The target was glutathione peroxidase from Blepharisma stoltei.

Target sequence: MGCTSSEPVQQSSIYEFTMNDIDGNPVSLAQYRGKVMIIVNVACGCGLTTKNYAQLNDLYSRYAEKALCILGFPCNQFFWQESGSHEEIKDHVRNFLNAKFDLFSKVEVNGKKACEMYKFLRQKSKLKGKRIGWNFGKFLIDKEGNIVNYYGPRTNPLSFEQDIVALLEKPSGQV

Starting minibinder sequence: NPPLTPAERALVQAKLAFTEKNYRLTQQRYRDLAASSDPGDKLAQEYLDNFALAIEDFEEDMRVYRRMLQ

Co-folded model of the target and the binder:
Amino acid sequence: MGCTSSEPVQQSSIYEFTMNDIDGNPVSLAQYRGKVMIIVNVACGCGLTTKNYAQLNDLYSRYAEKALCILGFPCNQFFWQESGSHEEIKDHVRNFLNAKFDLFSKVEVNGKKACEMYKFLRQKSKLKGKRIGWNFGKFLIDKEGNIVNYYGPRTNPLSFEQDIVALLEKPSGQV
Amino acid sequence: NPPLTPAERALVQAKLAFTEKNYRLTQQRYRDLAASSDPGDKLAQEYLDNFALAIEDFEEDMRVYRRMLQ
């Protein structure tokens, strides 16, 4: 019975994952329950970097106090555009790119060594297990942990602002 | 529109240098992939398209930084 190249994920919720932040400290994703999350794979050496970070920063600055979280996951799988050490990445993100949102340790998002969280995101989203295509793929997750959309690398963050606002305006636990 | 302070100028110069380095790396990656892939390789073609977009964005960033330093 060799049905697929990857097995279905066992987790039923994004809140079951613990990921290391950029400093190596474990962070339970359950702490984001009740907040809208954007999960994005990032890279410092990509041509898309300036525009994506600028627009993610703008959204974060305006909506963080209204329960928006942005979780940046450095990934080196797209032609080595995130090859720095964690310290170098953190310094660049905080000081050159001026991002204040949450920054995590490097992960793989595709292939056999993809982290379990990204296997879950790919399988439980409209990607239906397909690979992440490039740097700056964005998953939008509602206050209950449902993956409501995926936006590809070429979709600018401000273009889906109204999707974010709609989720932020929903009461938690309301149907 | 006040002129850049010395610290602001140094930061823009560092951003420009970083951008120029990655621009050259991306151009080389584009050439290498284009030379090593078959025309029908859809994944390679997708990556080449991503590099082409990245090259345009790097060029815009460099124009912005160079203008700031004038």
């Amino acid at each position: 019975m060799g049905c697929t190249s990857s097995e279905p994920v066992q987790q039923s919720s994004i809140y079951e994952f613990t990921m290391n932040d950029i400093d190596g400290n474990p962070v339970s994703l359950a702490q984001y329950r009740g907040k809208v999350m954007i999960i994005v794979n990032v890279a410092c050496g990509c041509g898309l970097t300036t525009k994506n970070y600028a627009q993610l920063n703008d959204l974060y600055s305006r909506y963080a106090e209204k329960a928006l979280c942005i979780l940046g996951f450095p990934c080196n799988q797209f032609f080595w555009q995130e090859s720095g050490s964690h310290e170098e990445i953190k310094d660049h993100v905080r000081n050159f790119l001026n991002a204040k949102f949450d920054l995590f340790s490097k992960v793989e998002v595709n292939g056999k060594k993809a982290c379990e969280m990204y296997k879950f995101l790919r399988q439980k989203s409209k990607l239906k297990g397909k690979r992440i295509g490039w740097n700056f793929g964005k998953f939008l997750i509602d206050k209950e942990g449902n993956i409501v959309n995926y936006y590809g690398p070429r979709t600018n963050p401000l273009s889906f602002e109204q999707d974010i606002v709609a989720l932020l305006e929903k009461p938690s636990g309301q149907v | 529109n006040p002129p850049l302070t010395p610290a602001e100028r140094a930061l823009v110069q560092a951003k420009l240098a970083f951008t120029e380095k990655n621009y050259r790396l991306t151009q080389q990656r584009y050439r290498d992939l284009a030379a090593s892939s078959d025309p029908g390789d859809k994944l390679a073609q997708e990556y080449l398209d991503n590099f082409a977009l990245a090259i345009e964005d790097f060029e815009e960033d460099m124009r912005v930084y160079r203008r700031m330093l004038q």

All structures and binding effects described here, however plausible, were computed rather than measured.

## Candidate 1: L11F

The first substitution, L11F, replaced a leucine in the binder's first helix that rested against the target's Phe96. It was expected to weaken the complex, so the starting design remained the parent sequence. Phe11 kept the contact with Phe96 and also reached the target's Asn95, but the rigid ring may have fitted less comfortably than leucine.

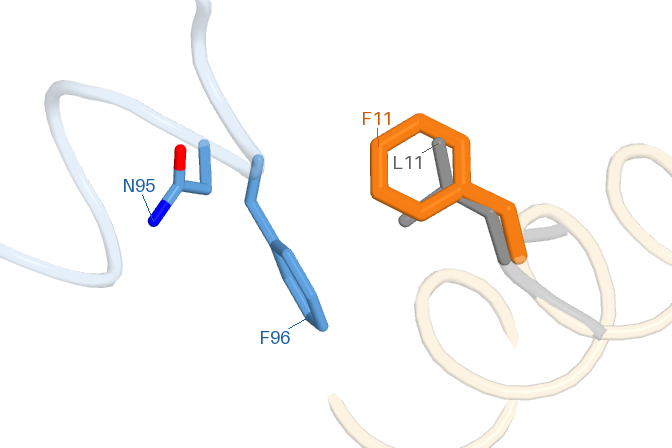
L11F beside the target's Asn95 and Phe96, with the old side chain in gray, the new one in orange and target residues in blue. In every panel, a dashed line is a polar contact in that particular model; the text goes by what most predictions agree on, which may be fewer bonds.

## Candidate 2: N22H

Asn22, farther along the first helix, lay against Gly45 in a target loop. When N22H was put into the binder, predicted affinity fell. His22 still touched Gly45, so the contacts offered no clear explanation.

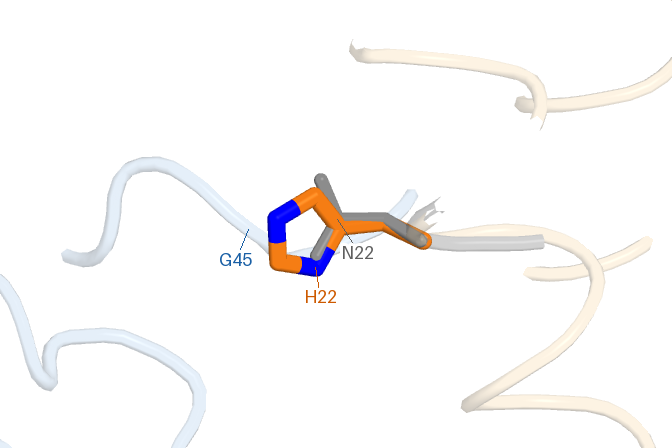
N22H beside the target's Gly45.

## Candidate 3: N22D

N22D exchanged the same neutral amide next to Gly45 for a carboxylate of similar size. The modelled interaction was severely undermined, and the binder could not be placed reliably on the target. With the shape so little changed, a plausible cause was negative charge close to the loop backbone, with no partner to compensate it.

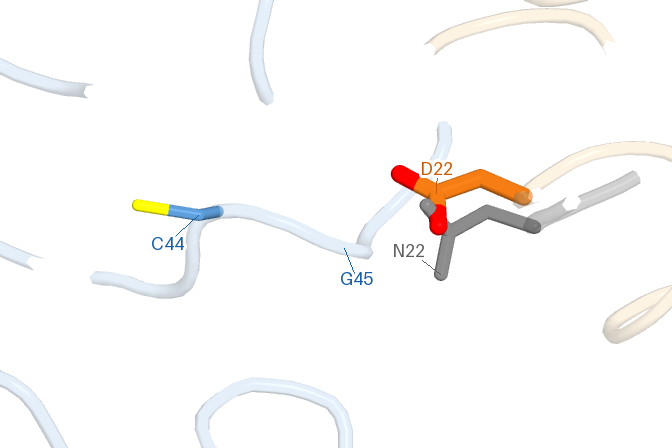
N22D with the target's Cys44 and Gly45.

## Candidate 4: D57S

D57S shortened Asp57, a residue of the second helix that touched the target's Gly47 and formed a salt bridge with its Lys51. The variant's predicted affinity came out about even with that of the parent sequence, which was retained. Ser57 kept the Gly47 contact but lost the salt bridge. That ion pair apparently contributed little, as often happens where water competes for both charges.

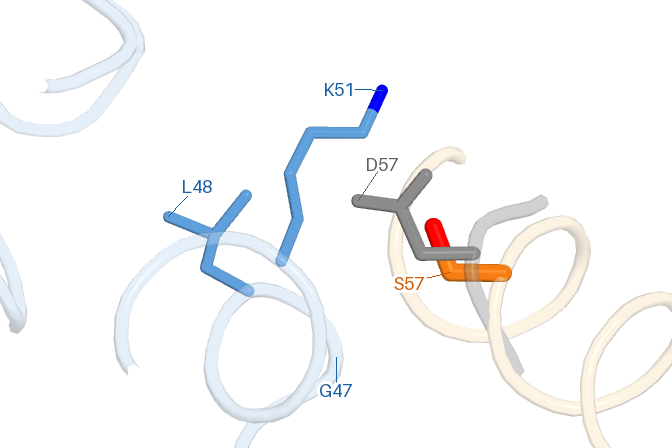
D57S with the target's Gly47, Leu48 and Lys51.

## Candidate 5: D57H

D57H put an imidazole ring in place of the same aspartate, beside Gly47 and Lys51. Computed engagement of the target improved, and this candidate became the parent sequence. His57 lay against the target's Gly47, Leu48 and Lys51. Since serine had removed the charge without benefit, the gain probably came from the ring covering more surface, including the nonpolar Leu48.

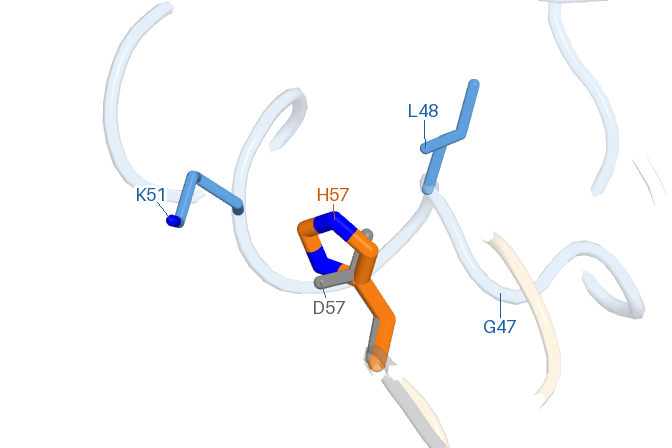
D57H with the target's Gly47, Leu48 and Lys51.

## Candidate 6: D49S

Asp49, in the second helix, made a hydrogen bond through its backbone to the target's Arg154. D49S was predicted to make binding weaker and was set aside. Ser49 preserved the backbone bond and added another hydrogen bond to Arg154, so the contacts did not account for the decline. Aspartate may have offered a longer-range attraction to the arginine, or supported the helix better than serine.

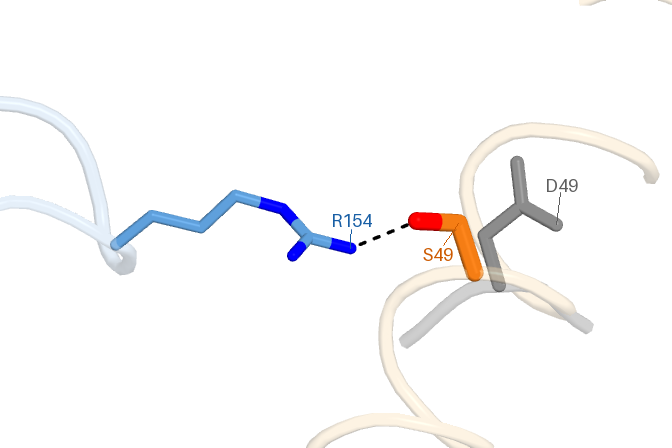
D49S beside the target's Arg154.

## Candidate 7: N50M

The neighboring Asn50 touched the target's Trp134 and hydrogen-bonded to its Arg154. N50M was expected to strengthen the complex, and it joined D57H in the parent sequence. Met50 gave up the hydrogen bond and settled against both residues. Its flexible, nonpolar side chain probably suited the indole ring and the hydrocarbon portion of the arginine better than a short amide did.

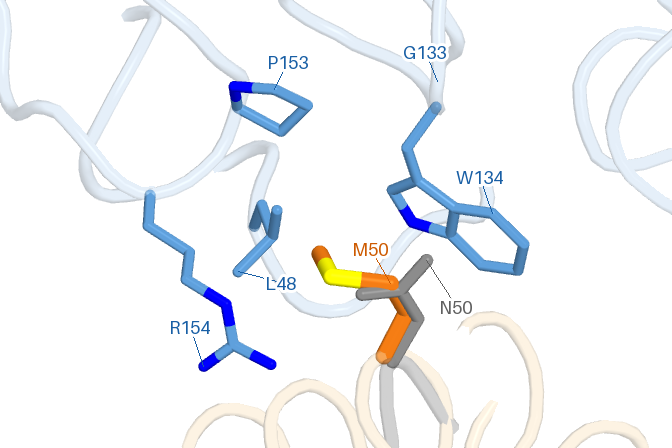
N50M among the target's Leu48, Gly133, Trp134, Pro153 and Arg154.

## Candidate 8: V64A

Val64, late in the second helix, had no persistent contact with the target. When V64A was introduced, predicted affinity held roughly level, and the parent sequence was kept. Ala64 also stayed clear of the target, consistent with a position outside the interface.

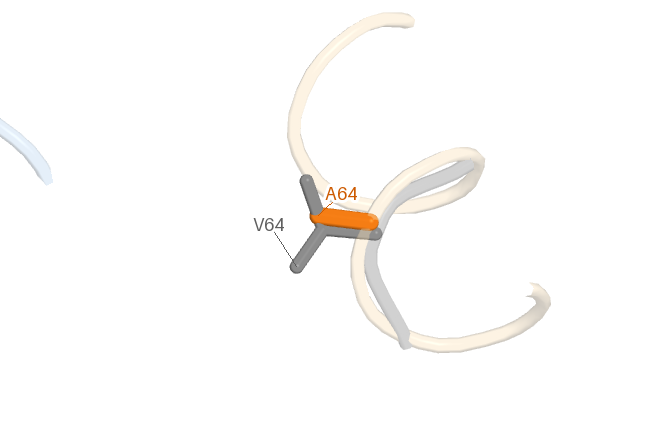
V64A, with no target residue near enough to be drawn.

## Candidate 9: F18L

F18L removed an aromatic ring in the first helix that lay against the target's Cys44, Gly45 and His92. The modelled interaction was undermined, and Phe18 was retained. Leu18 lost those contacts and touched the target's Phe96 instead. The broad ring was probably needed to span the space between the target's loop and the helix carrying His92.

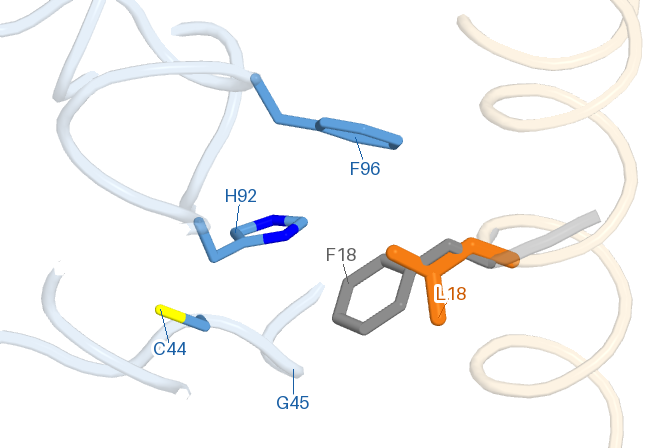
F18L with the target's Cys44, Gly45, His92 and Phe96.

## Candidate 10: N22H

N22H again replaced the asparagine beside the target's Gly45, now in a binder carrying D57H and N50M. Its predicted affinity came out about even with that of the parent sequence, and it was not adopted. His22 touched Gly45 as before, leaving the difference from its earlier result unexplained. In neither background did the larger side chain offer an advantage.

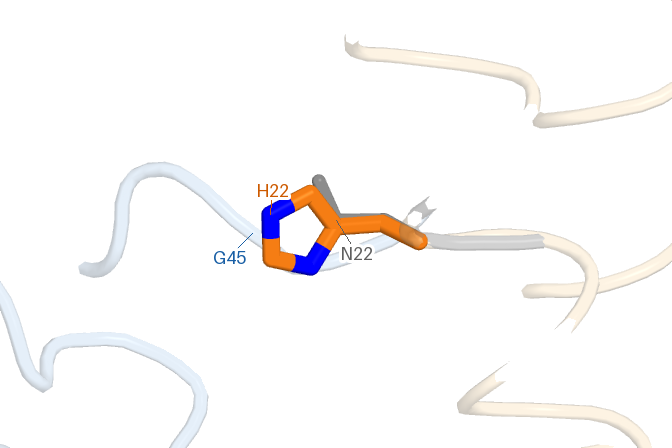
N22H in the later background, beside the target's Gly45.

## Candidate 11: K15Y

K15Y replaced Lys15 in the first helix, which lay along the target's Phe96 and hydrogen-bonded to that residue's backbone. Computed engagement was reduced, so the lysine stayed. Tyr15 touched the target's His92 and Phe96 but lacked the hydrogen bond. Lysine can lay its hydrocarbon chain against a ring while its amine reaches a backbone carbonyl, and the added aromatic contact apparently did not replace that combination.

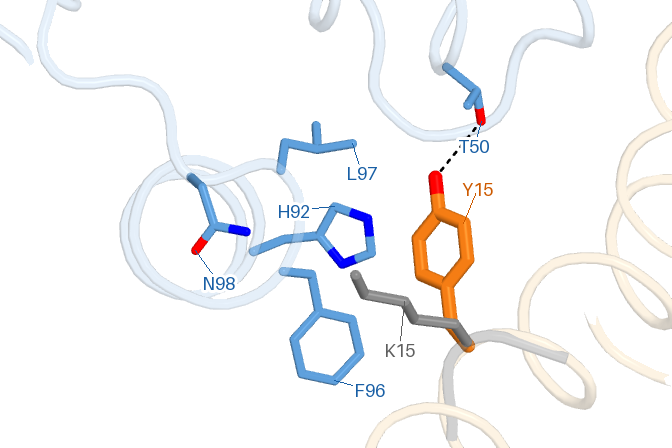
K15Y with the target's Thr50, His92, Phe96, Leu97 and Asn98.

## Candidate 12: E46Q

Glu46, in the second helix, formed a salt bridge with the target's Arg131. E46Q was predicted to make binding little different, and the parent sequence stood. Gln46 had no lasting contact with the target. As at position 57, a salt bridge seemed dispensable, perhaps because water could solvate the separated partners about as well.

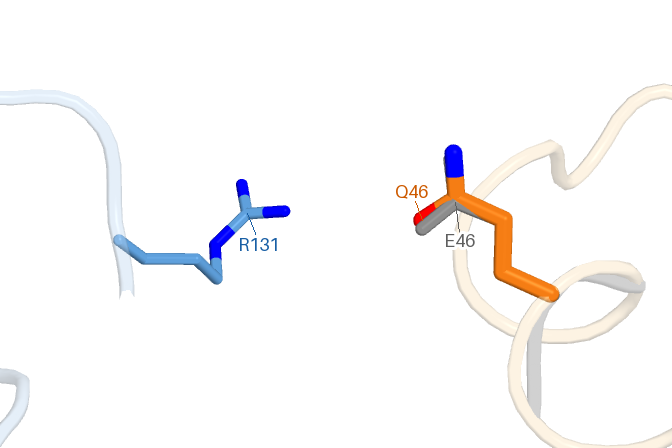
E46Q beside the target's Arg131.

## Candidate 13: A54E

Ala54, midway along the second helix, only grazed the target's Gly47. A54E was expected to strengthen the complex and was carried into the parent sequence. Glu54 lay against the target's Cys46, Gly47 and Trp134, and made hydrogen bonds to the Gly47 backbone, Gln81 and Trp134. The binder's Met50 meanwhile lost its contact with Arg154.

Glutamate probably filled a space that alanine had left open, where backbone, amide and indole NH groups could all donate to a carboxylate. Such partners can repay the cost of drawing a charge out of water.

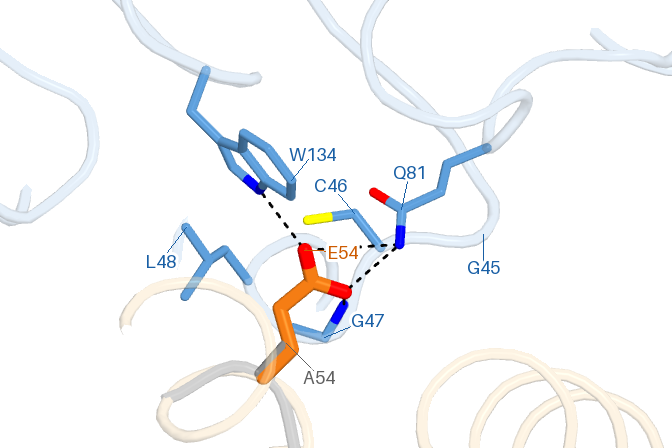
A54E among the target's Gly45, Cys46, Gly47, Leu48, Gln81 and Trp134.

## Candidate 14: Y65K

Tyr65, near the end of the second helix, made only glancing contact with the target's Thr50. When Y65K was put into the binder, predicted affinity stayed about the same, and the substitution was not kept. Lys65 had no consistent contact with the target, suggesting that the tyrosine had added little.

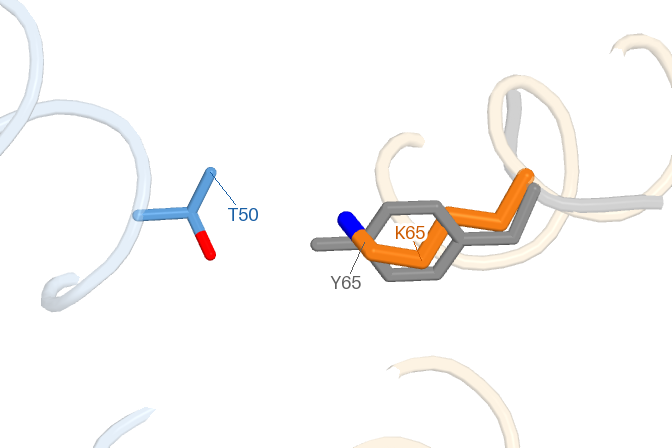
Y65K near the target's Thr50.

## Candidate 15: E54K

E54K reversed the charge of Glu54, which touched the target's Cys46 and hydrogen-bonded to Gly47, Gln81 and Trp134. The modelled interaction was severely undermined, and no dependable binding arrangement emerged, so glutamate was retained. Lysine's ammonium group cannot accept hydrogen bonds, and it would probably have brought a longer, positively charged side chain into a site lined with donors.

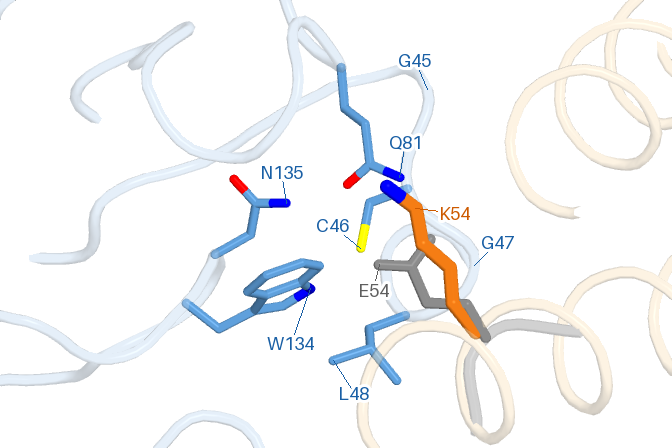
E54K laid onto the parent sequence's pose, with the target's Gly45, Cys46, Gly47, Leu48, Gln81, Trp134 and Asn135.

## The resulting design

The best design carried D57H, N50M and A54E, all in the second helix. It was predicted to bind far better than the starting design, and its interface was modelled with confidence.

Final sequence: NPPLTPAERALVQAKLAFTEKNYRLTQQRYRDLAASSDPGDKLAQEYLDMFALEIEHFEEDMRVYRRMLQ

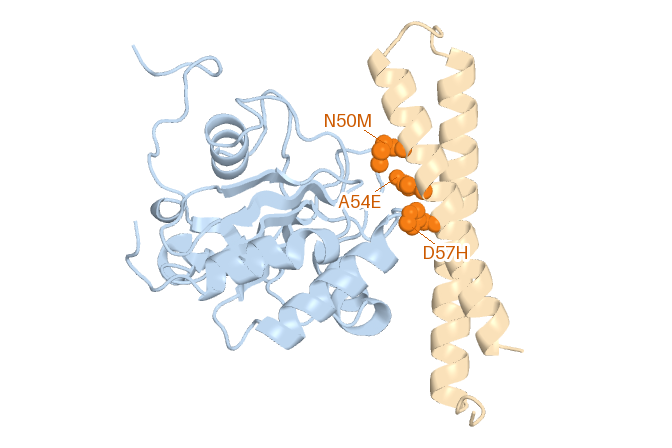
The whole final complex, with the target in pale blue, the binder in pale orange and the side chains that differ from the start as orange spheres.

The predictions favored a binder whose second helix fitted closely against the target's Cys46–Leu48 stretch and Trp134. This meant a hydrogen-bond acceptor with the reach of glutamate at binder position 54, a flexible nonpolar side chain such as methionine at 50, and a histidine ring at 57. Aspartate was preferred to serine at 49. In the first helix, they favored leucine at 11 and lysine at 15 against the target's Phe96, an aromatic ring at 18 between its Cys44–Gly45 loop and His92, and a small neutral amide at 22.

Other contacts were present but untested, including the binder's Tyr47 and Phe51 against Phe79 and Trp134, Arg29 against Phe79, Leu53 against Leu48 and Arg154, Phe58 against Cys46 and Gly47, and Asp61 against Thr50. The salt bridges to the target's Lys51 and Arg131 appeared dispensable, and binder positions 64 and 65 tolerated the changes tried. The predictions argued most strongly against a negative charge at 22 or a positive charge at 54, and also against larger aromatic residues at 11 and 15 or loss of the ring at 18.